# Mutating a minibinder against a hydrogenase chaperone

The starting design is an 84-residue minibinder that sits against the N-terminus of a HypC/HybG/HupF family hydrogenase formation chaperone.

Target sequence: MCLMVPGKIIAIKGDKATVDYDVEKRTATLVEKKFKIGDYVLVQGGFVIQKVSDVEAKESLELYKKAVA

Starting binder: SREEALADLRRELEVGRNNPDYRRIFEEMIRDVERARSHREMIDIGRRGFNEFARRSGGRLRIVEVPPDPNGPLPDFALRPVPQ

Predicted structure:
């Protein structure tokens, strides 16, 4: 039962992506090839599950960062 | 499971522990999940607490409930911006 915020894919090696949440980075598994570096994504259970638009993702992250500071 | 929910909530509490409103909301959720008697009760605790967090964070965030993965019995909660 997690709080999910969008993160930016900043690196891909094989089926593993590094996802940047500004306050931390995490590894997630890619099951589809449609995801690329620069995409904002949601991660569930260690898997990338969907893309989020850049505009919405940046706003969510900015607000989240302020809320946890 | 309860243990997984508590681990998730404790991790989020650590991220925002210096914010008193954030800390209070997540500490209460943790306490309530420790005492919850069902999956339904834990889901209801999450719905209330994450929506309260979104509301108190300036009203510019909303919560979207994400169904559990195939191996997890409890939903997750995505933060989305409120439109405009």
């Amino acid at each position: 039962m997690c709080l999910m915020v969008p993160g930016k894919i900043i690196a891909i090696k094989g089926d593993k992506a590094t996802v940047d949440y500004d306050v931390e980075k995490r590894t997630a598994t890619l099951v589809e090839k449609k995801f690329k570096i620069g995409d904002y994504v949601l991660v569930q259970g260690g898997f990338v599950i969907q893309k989020v638009s850049d505009v919405e993702a940046k706003e969510s992250l900015e607000l989240y960062k302020k809320a946890v500071a | 499971s309860r243990e997984e929910a508590l681990a998730d909530l404790r991790r989020e509490l650590e991220v925002g522990r210096n914010n008193p409103d954030y800390r209070r909301i997540f500490e209460e959720m943790i306490r309530d999940v420790e005492r919850a008697r069902s999956h339904r009760e834990m889901i209801d605790i999450g719905r209330r607490g994450f929506n309260e967090f979104a509301r108190r964070s300036g009203g510019r965030l909303r919560i979207v409930e994400v169904p559990p993965d195939p191996n997890g019995p409890l939903p997750d909660f995505a933060l989305r911006p409120v439109p405009q």

The binder's second strand pairs with the backbone of target C2 and M4 through F77 and L79. Its first and third helices meet target M1 and L3, while binder Y22, F53 and L61 lean on the target helix bearing L63, A67 and V68. All structures and binding effects here are computed, not measured, and may be mistaken.

Each step mutates the baseline, the best design so far.

## Step 1: E12S and F50L

Q: Binder E12 and F50 both touch target L3, and E12 hydrogen-bonds to target Y64. Claim: the E12S/F50L variant is a better binder than the baseline. Agree or disagree?

A: Disagree; it is predicted to bind worse. L50 still reaches target L3, but S12 only grazes it and loses the hydrogen bond. Either smaller side chain could be responsible.

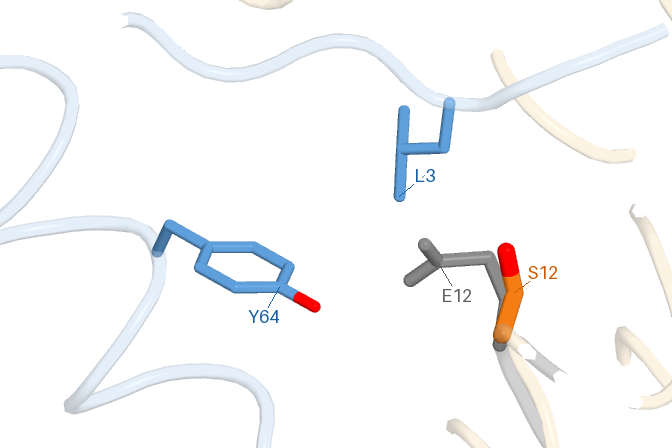
E12S beside target L3 and Y64, with the old side chain gray, the new one orange and target residues blue. Only one of the repeated predictions is pictured each time, with dashes for its possible hydrogen bonds; the description keeps to bonds found in a majority of the models.

## Step 2: A78L

Q: Binder A78, on the second strand, scarcely reaches target M4 and L42. Describe the change in predicted affinity resulting from A78L.

A: Predicted affinity rises, and A78L joins the baseline. Leucine rests against both residues, probably covering a hydrophobic patch that alanine leaves open.

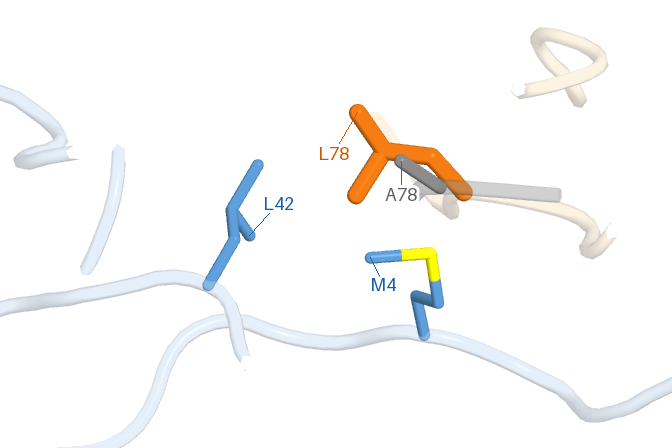
A78L with target M4 and L42.

## Step 3: F77Y

Q: Binder F77 lies against target M1 and pairs with the backbone of target C2 and M4. How does F77Y alter the way the binder recognises the target?

A: Predicted recognition worsens, so F77 stays. Tyrosine keeps the pairing but loses contact with target M1. Its hydroxyl may be unwelcome in these nonpolar surroundings.

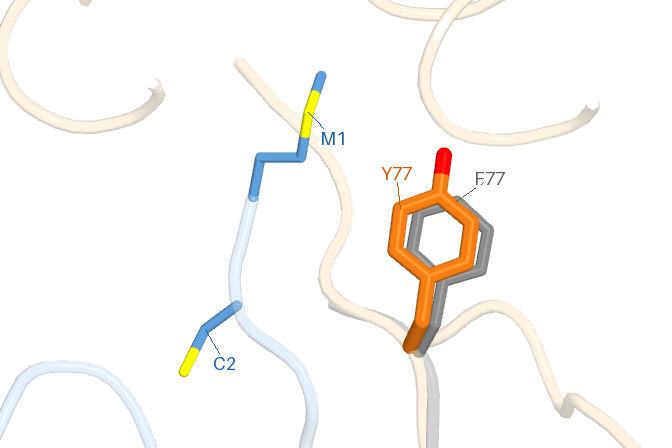
F77Y with target M1 and C2.

## Step 4: E12R and F77Y

Q: Binder E12 contacts target L3 and Y64 and sits near the like-charged target E24; binder F77 touches target M1. Quick question: do E12R and F77Y improve binding?

A: No, modelled binding is weaker, and neither is kept. R12 gains a salt bridge to target E24 and a hydrogen bond to the target L3 backbone, though it approaches the positive target R26. Y77 touches target M1 this time, yet step 3 makes it the likelier liability.

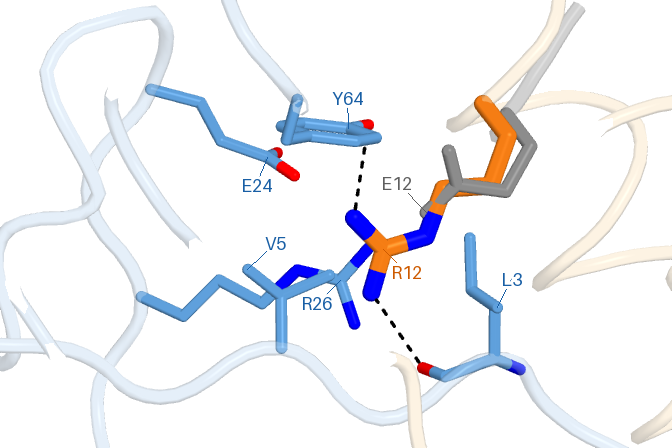
E12R with target L3, V5, E24, R26 and Y64.

## Step 5: E12R and L79I

Q: Binder E12 and the strand residue L79 both meet target L3 and Y64, and L79 also touches target V5. Determine whether E12R/L79I retains, exceeds or falls short of the baseline's binding.

A: It is predicted to retain it, and the baseline stands. I79 keeps leucine's contacts, and R12 bonds as in step 4. Both mutations may be nearly neutral, or their effects may cancel.

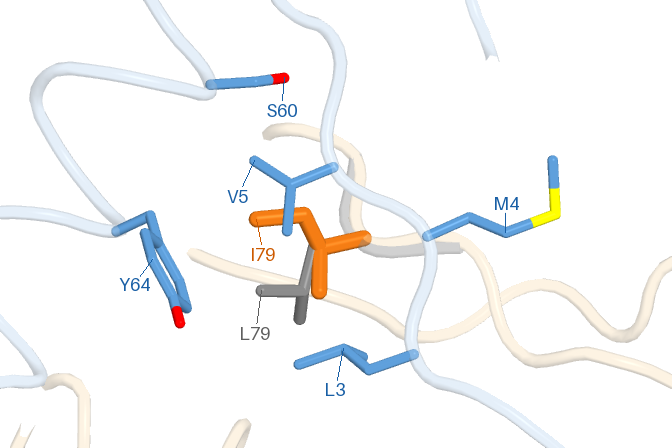
L79I with target L3, M4, V5, S60 and Y64.

## Step 6: F50S and L78A

Q: Binder F50 touches target L3, and binder L78 covers target M4 and L42. Could you briefly describe how F50S/L78A fares compared with the baseline?

A: It fares far worse in the prediction and is dropped. No reliable bound structure emerges. Since the starting design manages with A78, losing the large nonpolar ring at position 50 probably does much of the damage.

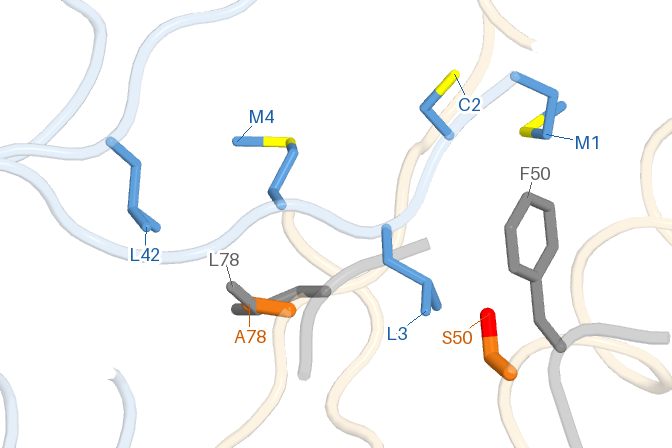
L78A and F50S with target M1, C2, L3, M4 and L42.

## Step 7: E12R and V15I

Q: On the binder's first helix, E12 meets target L3 and Y64, and V15 touches target V23 and V68. Claim: E12R/V15I binds better than the baseline. Agree or disagree?

A: Agree, it is predicted to bind better, and both mutations are carried forward. R12 adds a hydrogen bond to the target L3 backbone, and I15 lies against target V23 and E24. The salt bridge to target E24 comes from binder R11 here. Relieved charge repulsion and a closer fit may both contribute.

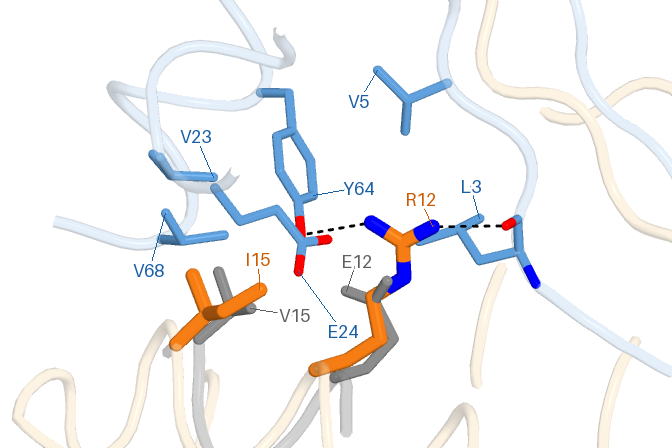
E12R and V15I with target L3, V5, V23, E24, Y64 and V68.

## Step 8: N18K and Y22F

Q: Binder N18, in a loop, has no lasting target contact; Y22, on the second helix, touches target V68. Describe the change in predicted affinity resulting from N18K and Y22F.

A: Predicted affinity rises, and both enter the baseline. The contacts are unchanged and do not explain the gain. Phenylalanine may suit the nonpolar valine better, but lysine could also matter.

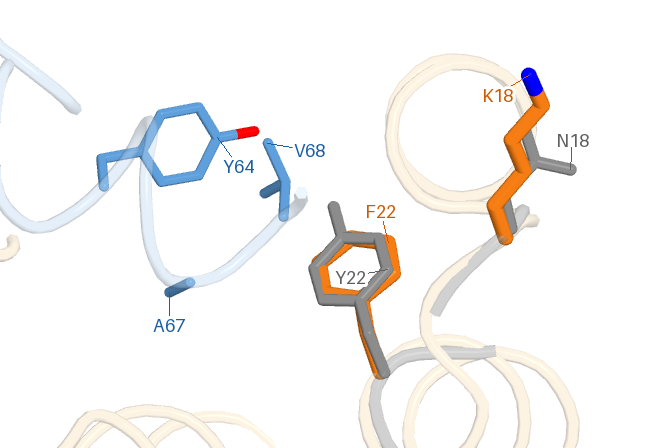
Y22F and N18K with target Y64, A67 and V68.

## Step 9: R12W and D76V

Q: Binder R12 hydrogen-bonds to target L3 and Y64, and binder D76, on the second strand, to target M1, C2 and Q44. How do R12W and D76V alter recognition?

A: Predicted recognition worsens sharply, and both are discarded. The binder cannot be placed with confidence. Valine cannot supply aspartate's side-chain hydrogen bonds, and tryptophan may crowd its site; either could be the cause.

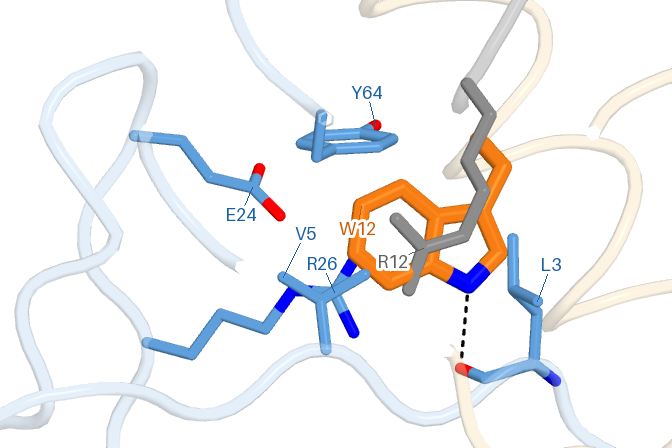
R12W with target L3, V5, E24, R26 and Y64.

## Step 10: R11F and G46M

Q: Binder R11 forms a salt bridge with target E24 and lies against target R26; G46, on the binder's third helix, grazes target M1. Quick question: do R11F and G46M improve binding?

A: No, predicted binding is far worse, so the baseline holds. There is no trustworthy model of this complex. Phenylalanine cannot form the salt bridge, and methionine may not fit where glycine sits.

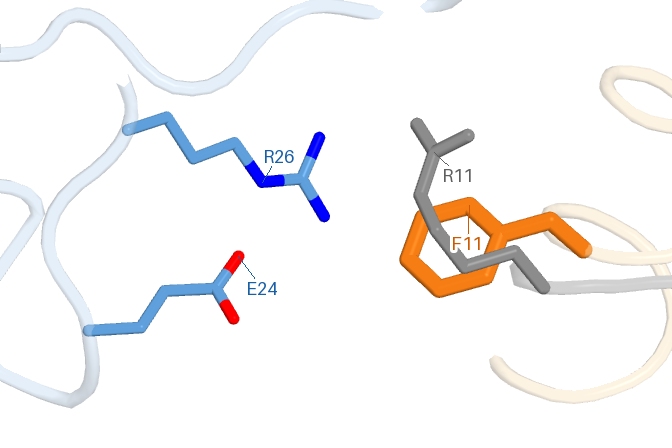
R11F with target E24 and R26.

## Step 11: L9Y and F50Y

Q: Binder L9, on the first helix, brushes target M1, while binder F50 rests on target C2 and L3. Determine whether L9Y/F50Y retains, exceeds or falls short of the baseline's binding.

A: It is predicted to fall far short and is set aside. Both tyrosines hydrogen-bond to the target M1 backbone, and Y50 also to that of target L3, while binder P81 leaves target S60. These contacts hardly explain so large a loss; burying the hydroxyls may cost more than their bonds return.

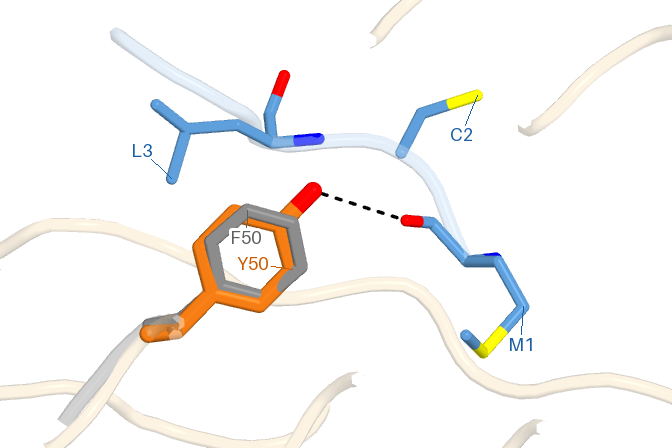
F50Y with target M1, C2 and L3.

## Step 12: N19V

Q: The binder's loop residue N19 hydrogen-bonds to the backbone of target A67 and A69. Could you say how N19V fares against the baseline?

A: It fares about equally in the prediction, and N19 stays. Valine nestles against target V68 and A69, so nonpolar contact may make up for the lost bonds.

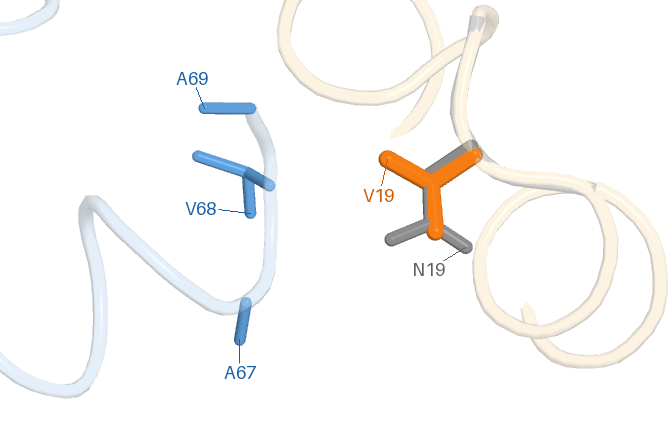
N19V with target A67, V68 and A69.

## Step 13: F50L and R60K

Q: Binder F50 touches target C2 and L3; binder R60, in a loop, touches target L63 and forms a salt bridge with target E59. Claim: F50L/R60K binds better than the baseline. Agree or disagree?

A: Disagree; it is expected to bind far worse and is not kept. L50 loses target C2, and K60 loses the salt bridge. Both could matter, although F50L's presence in step 1 too suggests that the ring is important.

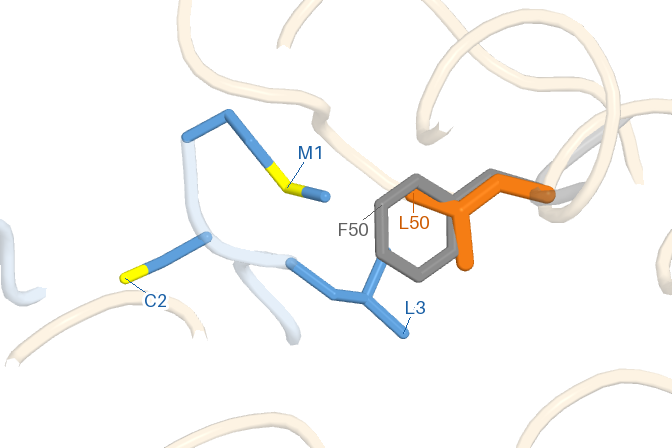
F50L with target M1, C2 and L3.

## Step 14: L74A and L78P

Q: The binder's loop residue L74 touches target M1, and its L78 covers target M4 and L42. Describe the change in predicted affinity resulting from L74A and L78P.

A: Predicted affinity falls steeply, leaving the baseline unchanged. How the variant would dock is uncertain. Proline probably distorts the pairing strand, and both mutations remove hydrophobic surface.

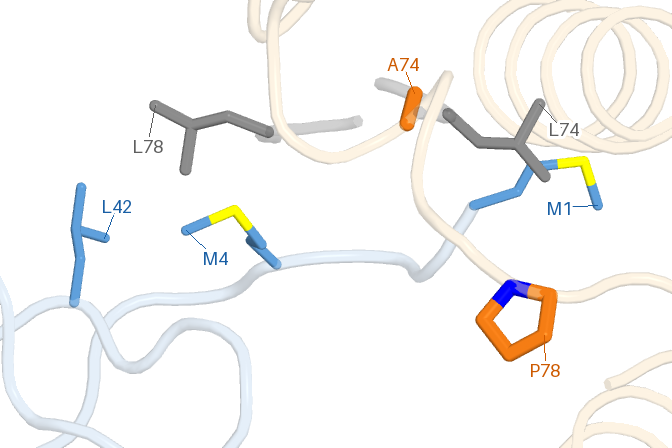
L78P and L74A, laid onto the earlier design's pose, with target M1, M4 and L42.

## Step 15: E4W and G16F

Q: On the binder's first helix, E4 grazes target C2 and G16 grazes target V68. How do E4W and G16F alter recognition of the target?

A: Modelled recognition worsens, and neither is kept. W4 adds little. F16 reaches target Y64, A67 and V68, but binder F22 loses target V68, binder F53 loses target A67, and binder N19 loses its bond to target A69. The new ring may displace useful neighbours.

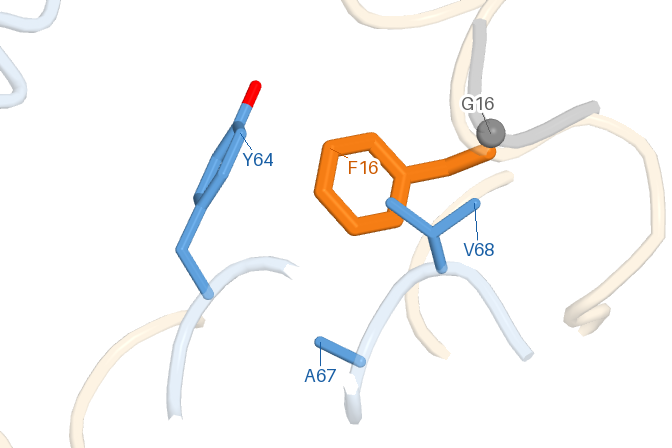
G16F with target Y64, A67 and V68.

## Step 16: F50M and F77W

Q: Binder F50 sits against target C2 and L3, and binder F77 against target M1. Quick question: do F50M and F77W strengthen binding?

A: No, computed binding is much weaker, and both phenylalanines stay. No dependable bound arrangement is found. Flexible methionine and bulky tryptophan are both hydrophobic, so shape probably matters at one or both sites.

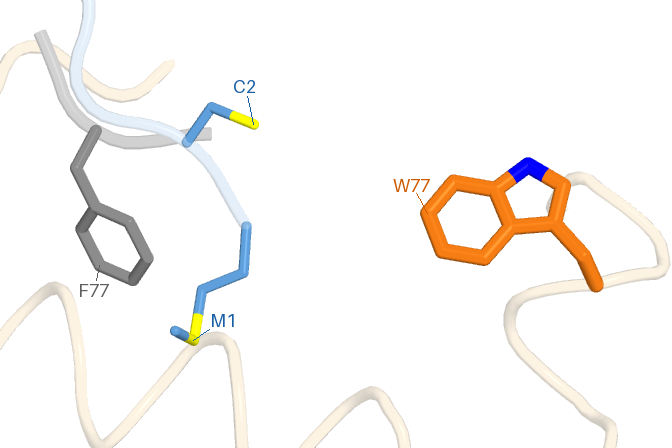
F77W, laid onto the earlier design's pose, with target M1 and C2.

## Step 17: E4R and D69A

Q: Binder E4 scarcely reaches target C2, and binder D69, in a loop, touches target Q44. Determine whether E4R/D69A retains, exceeds or falls short of the baseline's binding.

A: It is predicted to exceed it and becomes the baseline. R4 settles against target C2, binder A69 keeps the Q44 contact, and binder N71 gains a hydrogen bond to the target G45 backbone. Arginine's reach, a resettled loop or reduced negative charge could each help.

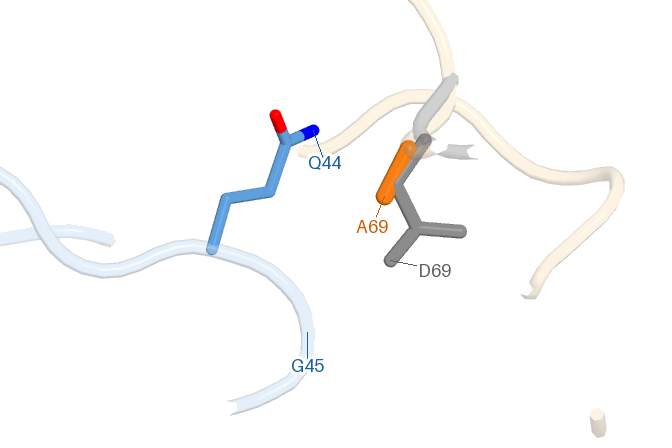
D69A with target Q44 and G45.

## Step 18: R4K and L74A

Q: Binder R4 touches target C2, and binder L74 touches target M1. Could you briefly describe how R4K/L74A fares compared with the baseline?

A: It fares worse in the prediction and is dropped. Both shorter side chains only skim their partners. Binder N71 loses its hydrogen bond to target G45, and binder P75 and D76 lose theirs to target M1, suggesting a looser hold on the N-terminus.

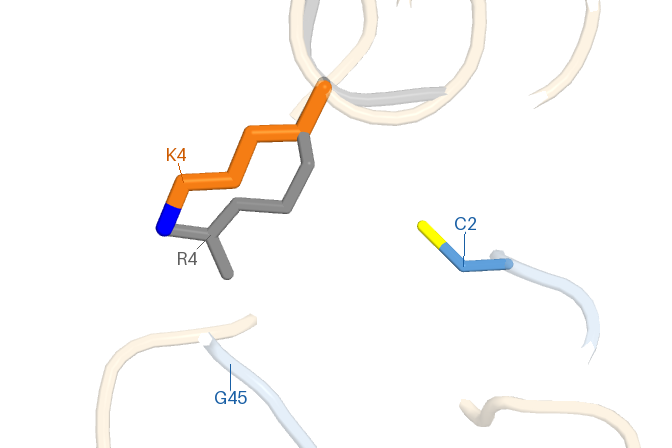
R4K with target C2 and G45.

## Step 19: M42S and L78F

Q: Binder M42, on the third helix, brushes target M1, and binder L78 covers target M4 and L42. Claim: M42S/L78F binds better than the baseline. Agree or disagree?

A: Disagree; it is predicted to bind worse, and the baseline stands. F78 keeps target L42 but loses target M4, while S42 still only grazes target M1. The flat ring may fit less well than leucine, or serine may weaken the binder's own packing.

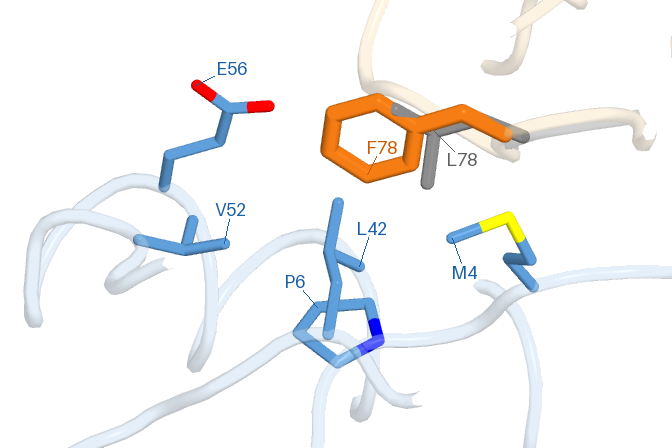
L78F with target M4, P6, L42, V52 and E56.

## The resulting design

The best design carries E4R, E12R, V15I, N18K, Y22F, D69A and A78L. It is predicted to bind far better than the start, and its interface is modelled with confidence.

Final binder: SRERALADLRRRLEIGRKNPDFRRIFEEMIRDVERARSHREMIDIGRRGFNEFARRSGGRLRIVEVPPAPNGPLPDFLLRPVPQ

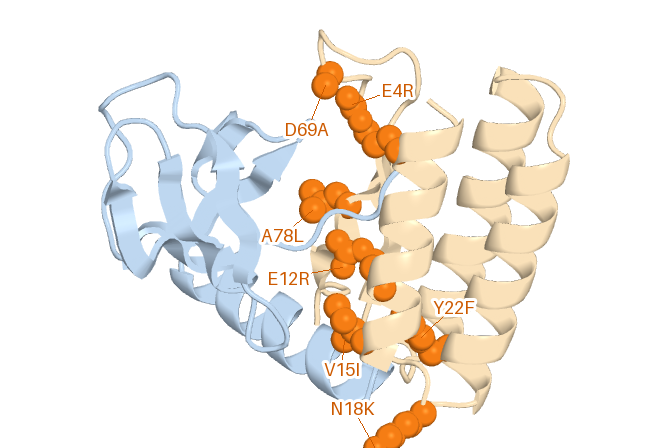
The whole final complex, with the target pale blue, the binder pale orange and side chains that differ from the start as orange spheres.

## What this target wants from a binder

The predictions favor a strand paired with the target's N-terminal backbone and surrounded by well-fitted hydrophobic side chains. On the binder, that means phenylalanine at 50 and 77 and leucine at 74 and 78, with D76 supplying hydrogen bonds. L78, covering target M4 and L42, is the only gain traced to a single mutation.

Along the first helix, they favor arginine at 4, 11 and 12, meeting target C2, E24 and the L3 backbone respectively, and isoleucine at 15 beside target V23. Binder K18, F22 and A69 also belong to favorable pairs, and binder R60 offers a salt bridge to target E59. Binder position 19 accepts asparagine or valine.

They disfavor tyrosine at binder position 77 and every tested variant that replaces F50. Paired mutations also argue for avoiding proline in the pairing strand, shorter side chains at 74 and 76, and bulk in place of G16 or G46. Extra contacts alone do not ensure better predicted binding, especially when they bury polar groups or displace existing partners.